# Shaping a nanobody against a UBN2_3 domain

An aspartate flanked by two leucines stands out in the target studied here, a UBN2_3 domain-containing protein from rosids. The binder was a 124-residue nanobody, numbered sequentially along its chain rather than by an antibody scheme. The structures and binding effects described, however plausible, are only computed predictions.

Target sequence: MEPASFNAFALGNGCVKFNGLNYADWSEQIQFQLGVLELDLAIIMDNEPTITKTSSEADKTLYEAWERSNRLSLSLMKMSISDNVKPSMPKTNNAREFMRMIKEYSQSDITDKSVVGNL

Starting nanobody: QVQLVESGGGLVQAGGSLRLSCAASRRTFSNMNAAWFRQAPGKEREFVAKITRILLTTTYGDSVKGRFTISRDNAEYLVYLQMDSLKPEDTAVYYCAAEYGYLDTTKPGLYHYWGQGTQVTVSS

Modelled complex:
């Protein structure tokens, strides 16, 4: 028997993939991992920050951090989707909207996943 | 929006101790890095201490290192500043501040949320 590979990073990577039904477990694990990576800003903010020519240095820096978080967290979330549900996933460029739509997919009683196989 | 309220300020003799608390109006405070700043009359706002939201890593200003301790209680949405061995030079208004942690900064201009401050006065 091969001894289990151990390091602190590997212990933090036990993320379950989204299977169409497990939003609660999936979202908890993915949000923890995004938080450790400091990529969860686009998820935890209520609103997308706006920026103008008169915005402060703090506001401009927040927008840049939000944009980076939105782009990278979306990529990581998409990689955490099981292959069998990937065709049904939302086509959005907004990470928070992506999470909302996955939640709705998981809780829907009228989706093809509810009809086809989850009786 | 997050509202921050400091408490625990007051008058204390040199060599004494105080514990400041910062309470947030919303649980989203636990998703933010927190910091304490202070401002004496006629001086610029000075960084005192910060603590990160996930790993709880602490950083201190040189003038308070070894005497002050920042900590947080995520269950109660609180951040504390334990101030020991107080000196008259520590007299200031102390402000709680928060930012989303993507800057990891000691610059006050990069914090988005601020309390109104609590006065600490250290008598000689």
């Amino acid at each position: 028997m091969e001894p289990a590979s151990f390091n602190a990073f590997a212990l933090g990577n036990g993320c379950v993939k989204f299977n169409g039904l497990n939003y609660a477990d999936w979202s908890e694990q993915i949000q923890f991992q995004l938080g450790v990576l400091e990529l969860d800003l686009a998820i935890i903010m209520d609103n997308e920050p706006t920026i103008t020519k008169t915005s402060s240095e703090a506001d401009k820096t927040l927008y840049e951090a939000w944009e980076r978080s939105n782009r990278l967290s979306l990529s990581l979330m998409k990689m955490s989707i099981s292959d069998n549900v990937k065709p049904s996933m939302p086509k959005t460029n907004n990470a928070r909207e992506f999470m909302r739509m996955i939640k709705e997919y998981s809780q829907s009683d009228i989706t093809d996943k509810s009809v086809v196989g989850n009786l | 929006q997050v509202q921050l309220v400091e408490s625990g300020g007051g008058l204390v003799q040199a060599g004494g101790s105080l514990r400041l608390s910062c309470a947030a109006s919303r649980r989203t405070f636990s998703n933010m890095n927190a910091a304490w700043f202070r401002q004496a009359p006629g001086k610029e706002r000075e960084f005192v201490a910060k603590i990160t939201r996930i790993l709880l890593t602490t950083t201190y200003g040189d003038s308070v290192k070894g005497r002050f301790t920042i900590s947080r209680d995520n269950a109660e949405y609180l951040v504390y500043l334990q101030m020991d061995s107080l000196k008259p030079e520590d007299t200031a208004v102390y402000y709680c501040a928060a930012e989303y942690g993507y800057l990891d900064t000691t610059k006050p201009g990069l914090y988005h949320y601020w309390g109104q401050g609590t006065q600490v006065t250290v008598s000689s």

The starting nanobody served as the current lead until a design surpassed it. It had no reliable docked position, so its residues had no assignable contacts. All changes were in the binder.

## 1. I54L+Y100D+L103I

Consider two aliphatic swaps, in CDR2 and CDR3, together with an aspartate in place of CDR3's Y100. Relative to the current lead, predicted affinity was lowered. The binding geometry stayed uncertain. Losing an aromatic ring was a possible cause, but the three changes could not be separated.

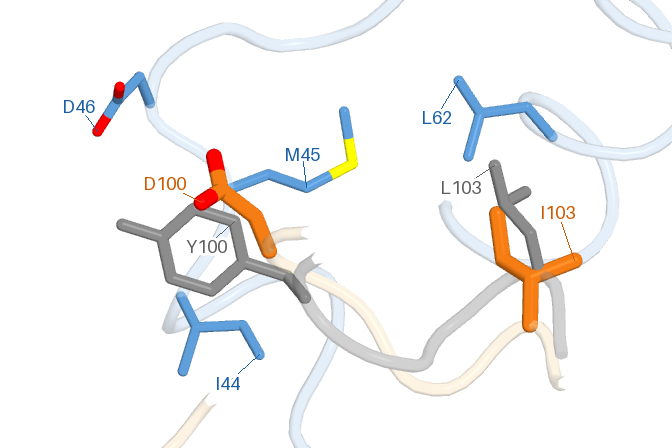
Y100D and L103I with target I44, M45, D46 and L62, showing old side chains in gray, new ones in orange and target residues in blue. Here and below, any dashes link polar atoms that lie close in one sampled model; the text counts only contacts that most of the models share.

## 2. L56G

Once L56 in CDR2 was cut back to glycine, the binder was expected to grip about as tightly as the current lead. No dependable placement emerged, and nothing suggested that the leucine had been contributing.

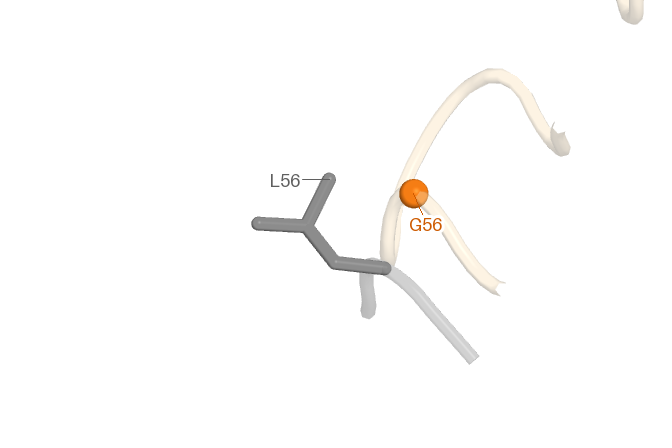
L56G, with no target residue near enough to draw.

## 3. R26H

Histidine replaced R26 in CDR1. For this binder, the change was predicted to be binding-neutral. Giving up a positive charge here left the docking as unresolved as before.

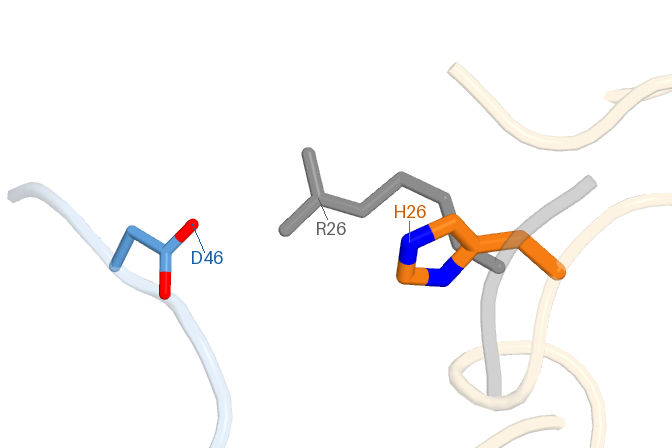
R26H with target D46.

## 4. M32L

M32 in CDR1 became leucine, a branched hydrophobe of similar size. Predicted affinity stayed about the same. This conservative swap did not settle where the nanobody sat.

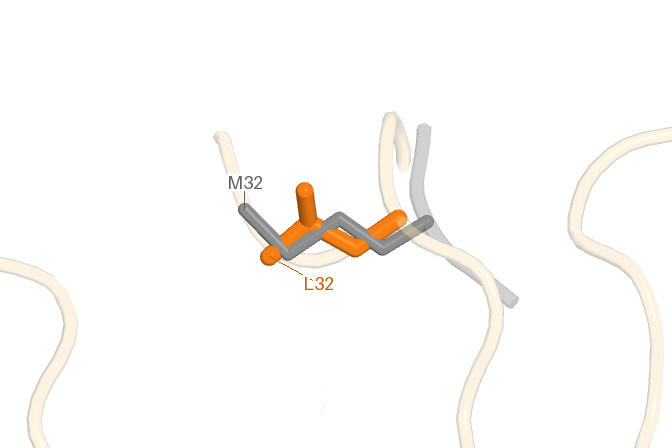
M32L, with no target residue in range.

## 5. R53M

Consider methionine for R53 in CDR2, which kept a long side chain but removed its charge. Computed affinity fell below that of the current lead. The charge may have mattered, although there was no trustworthy complex to show how.

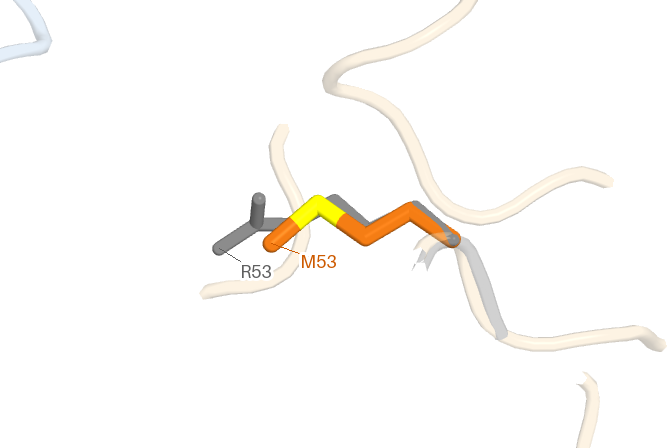
R53M, with no target residue close by.

## 6. R26H+N31M+R53F

Once R26H was combined with methionine for CDR1's N31 and phenylalanine for R53, the modelled grip was looser than the current lead's. The placement remained doubtful. R26H alone had been neutral, so suspicion fell on the two hydrophobic replacements, one of which again removed R53.

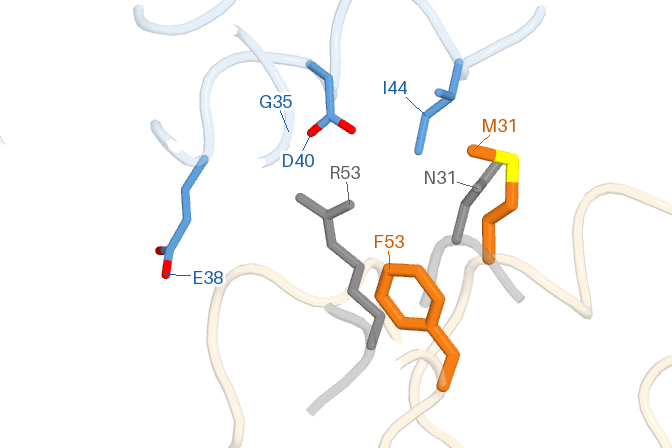
R53F and N31M with target G35, E38, D40 and I44.

## 7. Y102D

Aspartate replaced Y102 in CDR3. This was predicted to hinder binding, and the nanobody still lacked a credible position. A negative charge might have been unwelcome on a target rich in acidic residues.

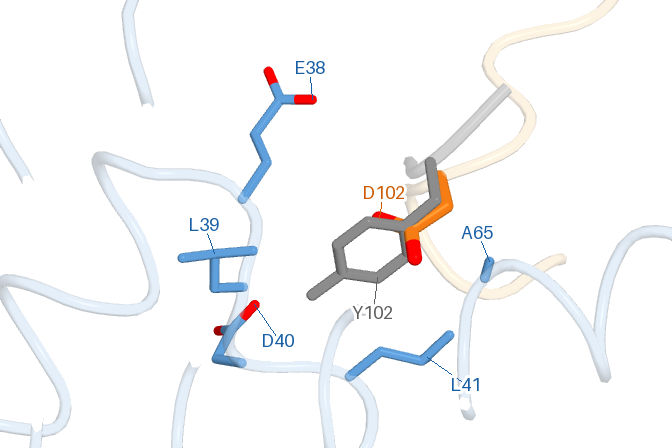
Y102D with target E38, L39, D40, L41 and A65.

## 8. R26L+Y102S+L110G

R26 became leucine, while Y102 and L110 in CDR3 shrank to serine and glycine. Predicted affinity went down. CDR3 had given up considerable nonpolar surface, but no reliable structure tied the loss to any one change.

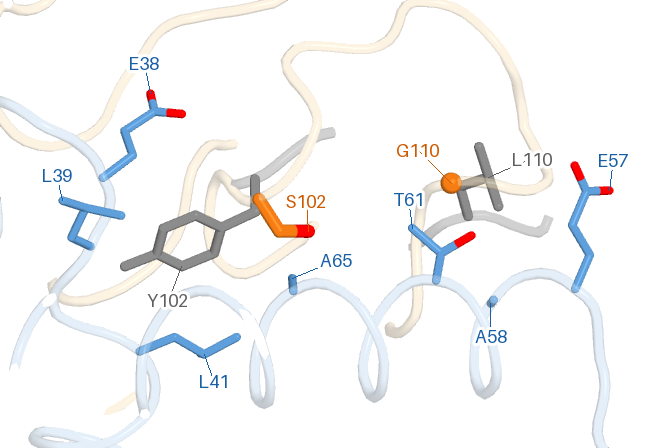
Y102S and L110G with target E38, L39, L41, E57, A58, T61 and A65.

## 9. Y100R+G101D+G109M

Consider arginine for Y100, with side chains added at two CDR3 glycines. Against the current lead, predicted affinity was reduced. Docking was again inconclusive. Either the missing tyrosine or a less flexible loop could have been responsible.

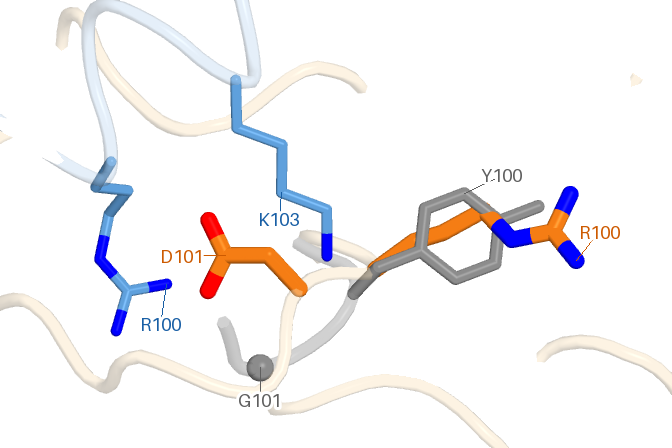
Binder changes Y100R and G101D with the target's own R100 and K103.

## 10. I54W+E99I+G109S

Once I54 in CDR2 became tryptophan, and E99 and G109 in CDR3 became isoleucine and serine, the binder was predicted to grip far more tightly. This design became the current lead, with all three changes carried forward.

A defined interface now appeared. W54 lay against target G35 and V36, S109 grazed target E57 and A58, and I99 made no lasting contact. A glycine in a helix leaves a shallow hollow that a broad indole ring can cover, which plausibly helped. Removing E99 may also have eased repulsion from the acidic target, but no change was tested alone.

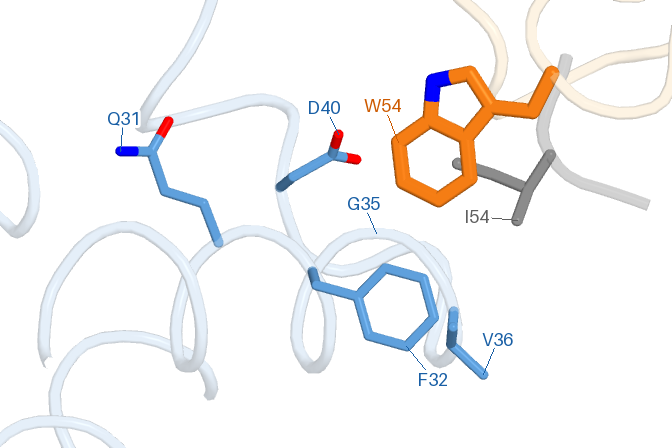
I54W with target Q31, F32, G35, V36 and D40.

## 11. Y102E

Glutamate replaced Y102, whose ring rested against target L41, T61, L62 and A65. The change was predicted to hinder binding severely, and the defined docking was lost. A carboxylate probably suited neither that largely nonpolar patch nor the target's nearby E38, consistent with the earlier result for aspartate.

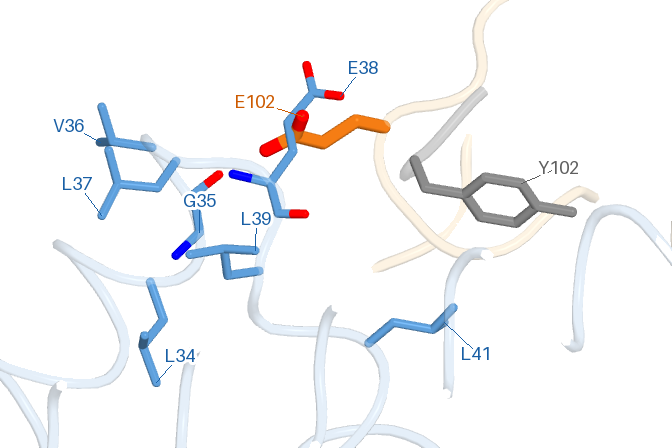
Y102E with target L34, G35, V36, L37, E38, L39 and L41.

## 12. M32F+Y102N+K107R

Asparagine replaced the same tyrosine. M32 in CDR1 and K107 in CDR3, neither in consistent contact with the target, became phenylalanine and arginine. Predicted affinity rose sharply, and this design took over as the current lead.

The nanobody shifted on the target. F32 nestled against target L41 and I44, N102 hydrogen-bonded to E38, and R107 formed a salt bridge with E57. Binder N31 gained a hydrogen bond to target D40. Binder Y100 left target I44 and M45 to lie against E38 and hydrogen-bond to its backbone, while binder H112 lost its packing against target A58.

The tyrosine at 102 was therefore dispensable in this combination. F32 may have compensated by covering target L41, while neutral asparagine could approach E38 without repulsion. The gain belonged to the three changes together.

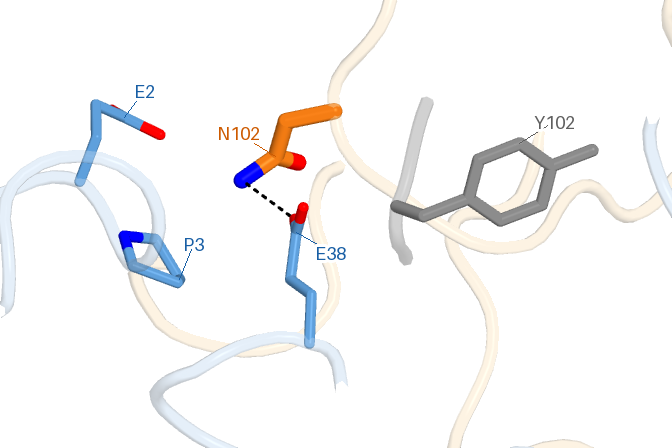
Y102N with target E2, P3 and E38.

## 13. T28I

Consider isoleucine for T28 in CDR1, which leaned on target I44. Computed affinity was lower than the current lead's.

I28 still touched I44, but binder N31 lost its hydrogen bond to target D40, and binder F32 came away from L41 and I44. The larger side chain probably displaced CDR1, costing its neighbours more than the added hydrophobicity could return.

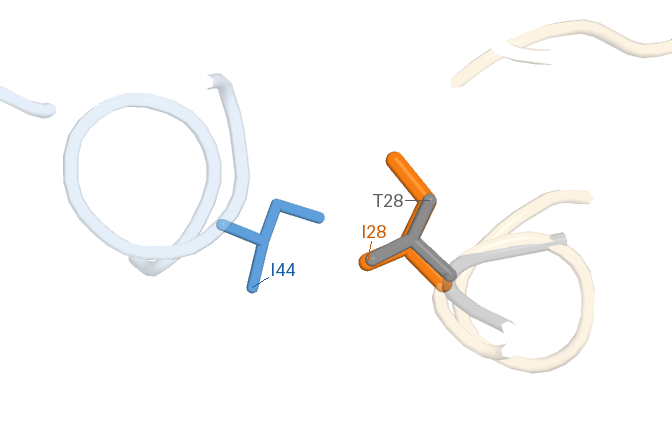
T28I with target I44.

## 14. R53N+Y100R+N102S

This design replaced R53 with asparagine, Y100 with arginine and N102 with serine. R53 had lain over target G35 and formed a salt bridge with D40. Y100 had packed against target E38 and L41, hydrogen-bonding to D40 and to the backbone from E38 through L41. N102 had hydrogen-bonded to E38. Once these changes were made, the modelled grip was far looser.

No convincing complex remained. Arginine might seem suited to an acidic site, but it probably could not reproduce the fit of tyrosine's ring and polar groups. The simultaneous loss of the R53 salt bridge and the change at 102 left the blame shared.

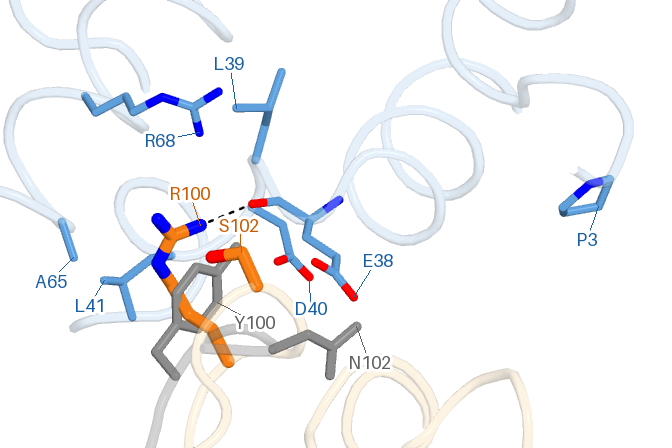
Y100R and N102S with target P3, E38, L39, D40, L41, A65 and R68.

## 15. L55G

Glycine replaced L55, a CDR2 residue with no persistent target contact. The change was predicted to help binding, and it was kept in the current lead.

G55 had no regular partner either, so contacts did not explain the gain. Extra backbone freedom may have helped the adjacent R53 and W54 settle.

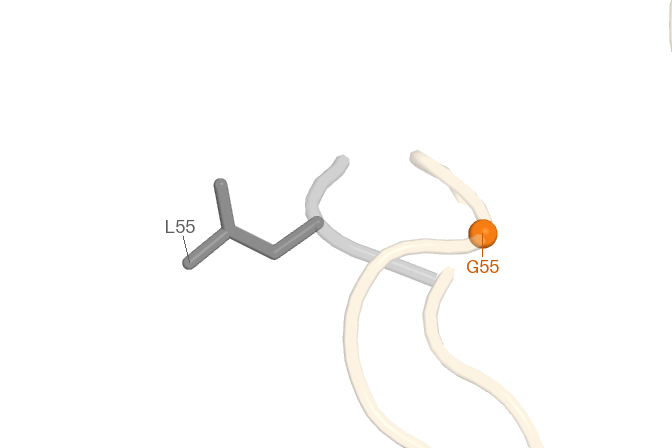
L55G, with no target residue within drawing distance.

## 16. R107N+L110T+Y113V

Three CDR3 residues were shortened. R107 had formed the salt bridge with target E57, L110 had rested against that same glutamate, and Y113 had brushed target M45 and L62. Predicted affinity went down.

N107 only skimmed E57, T110 still lay against it, and V113 had no stable contact. Binder F32 also lost its packing against target L41. The broken salt bridge was a likely contributor, though it was not isolated.

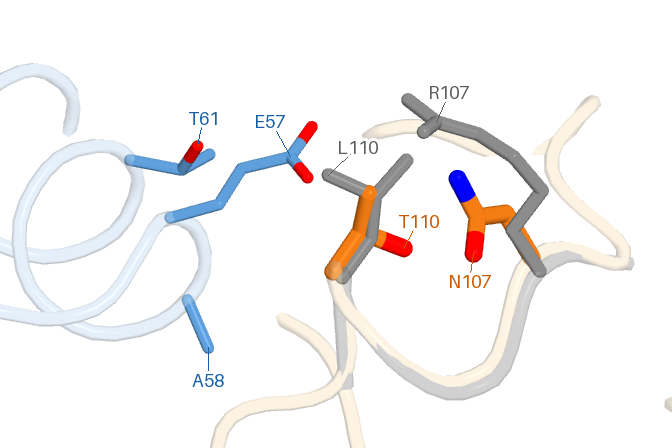
L110T and R107N with target E57, A58 and T61.

## What this target wants from a binder

The best design overall was design 15, carrying M32F+I54W+L55G+E99I+Y102N+K107R+G109S. It had a confidently modelled interface and was predicted to bind far better than the starting nanobody.

Final nanobody: QVQLVESGGGLVQAGGSLRLSCAASRRTFSNFNAAWFRQAPGKEREFVAKITRWGLTTTYGDSVKGRFTISRDNAEYLVYLQMDSLKPEDTAVYYCAAIYGNLDTTRPSLYHYWGQGTQVTVSS

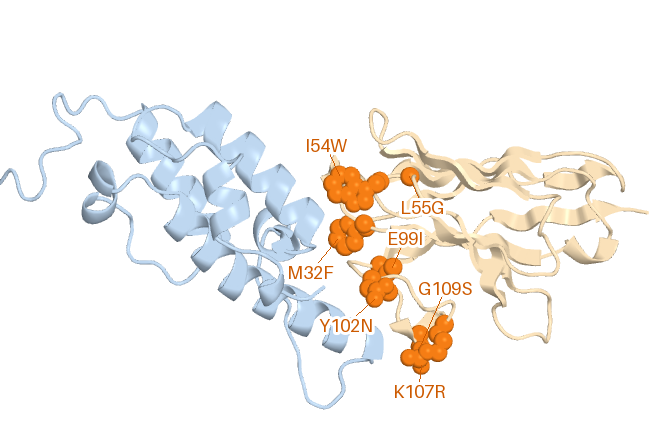
The final complex, with the target in pale blue, the binder in pale orange and side chains that differ from the start as orange spheres.

The predictions favored a binder centred on the target's E38–L41 stretch. Tyrosine at binder position 100 supplied both packing and hydrogen bonds there, while R53 and N31 met target D40 with a positive charge and a neutral amide. N102 reached target E38, through its backbone in the final model.

Around this centre, the favored designs placed aromatic rings on nonpolar patches: W54 over target G35 and V36, and F32 over L41 and I44, with the small T28 alongside. On the target helix beginning near E57, that glutamate received a salt bridge from R107, a hydrogen bond from S109 and packing from L110. S109 and H112 also hydrogen-bonded to the backbone of target A58, and H112 lay against T61 and L62. Away from direct contact, glycine was preferred to leucine at binder position 55.

The predictions disfavored acidic residues at binder position 102, isoleucine at 28, and every design that replaced R53 or Y100 or shortened L110. Many of these preferences came from combined changes, so they supported the arrangement as a whole more firmly than any single residue.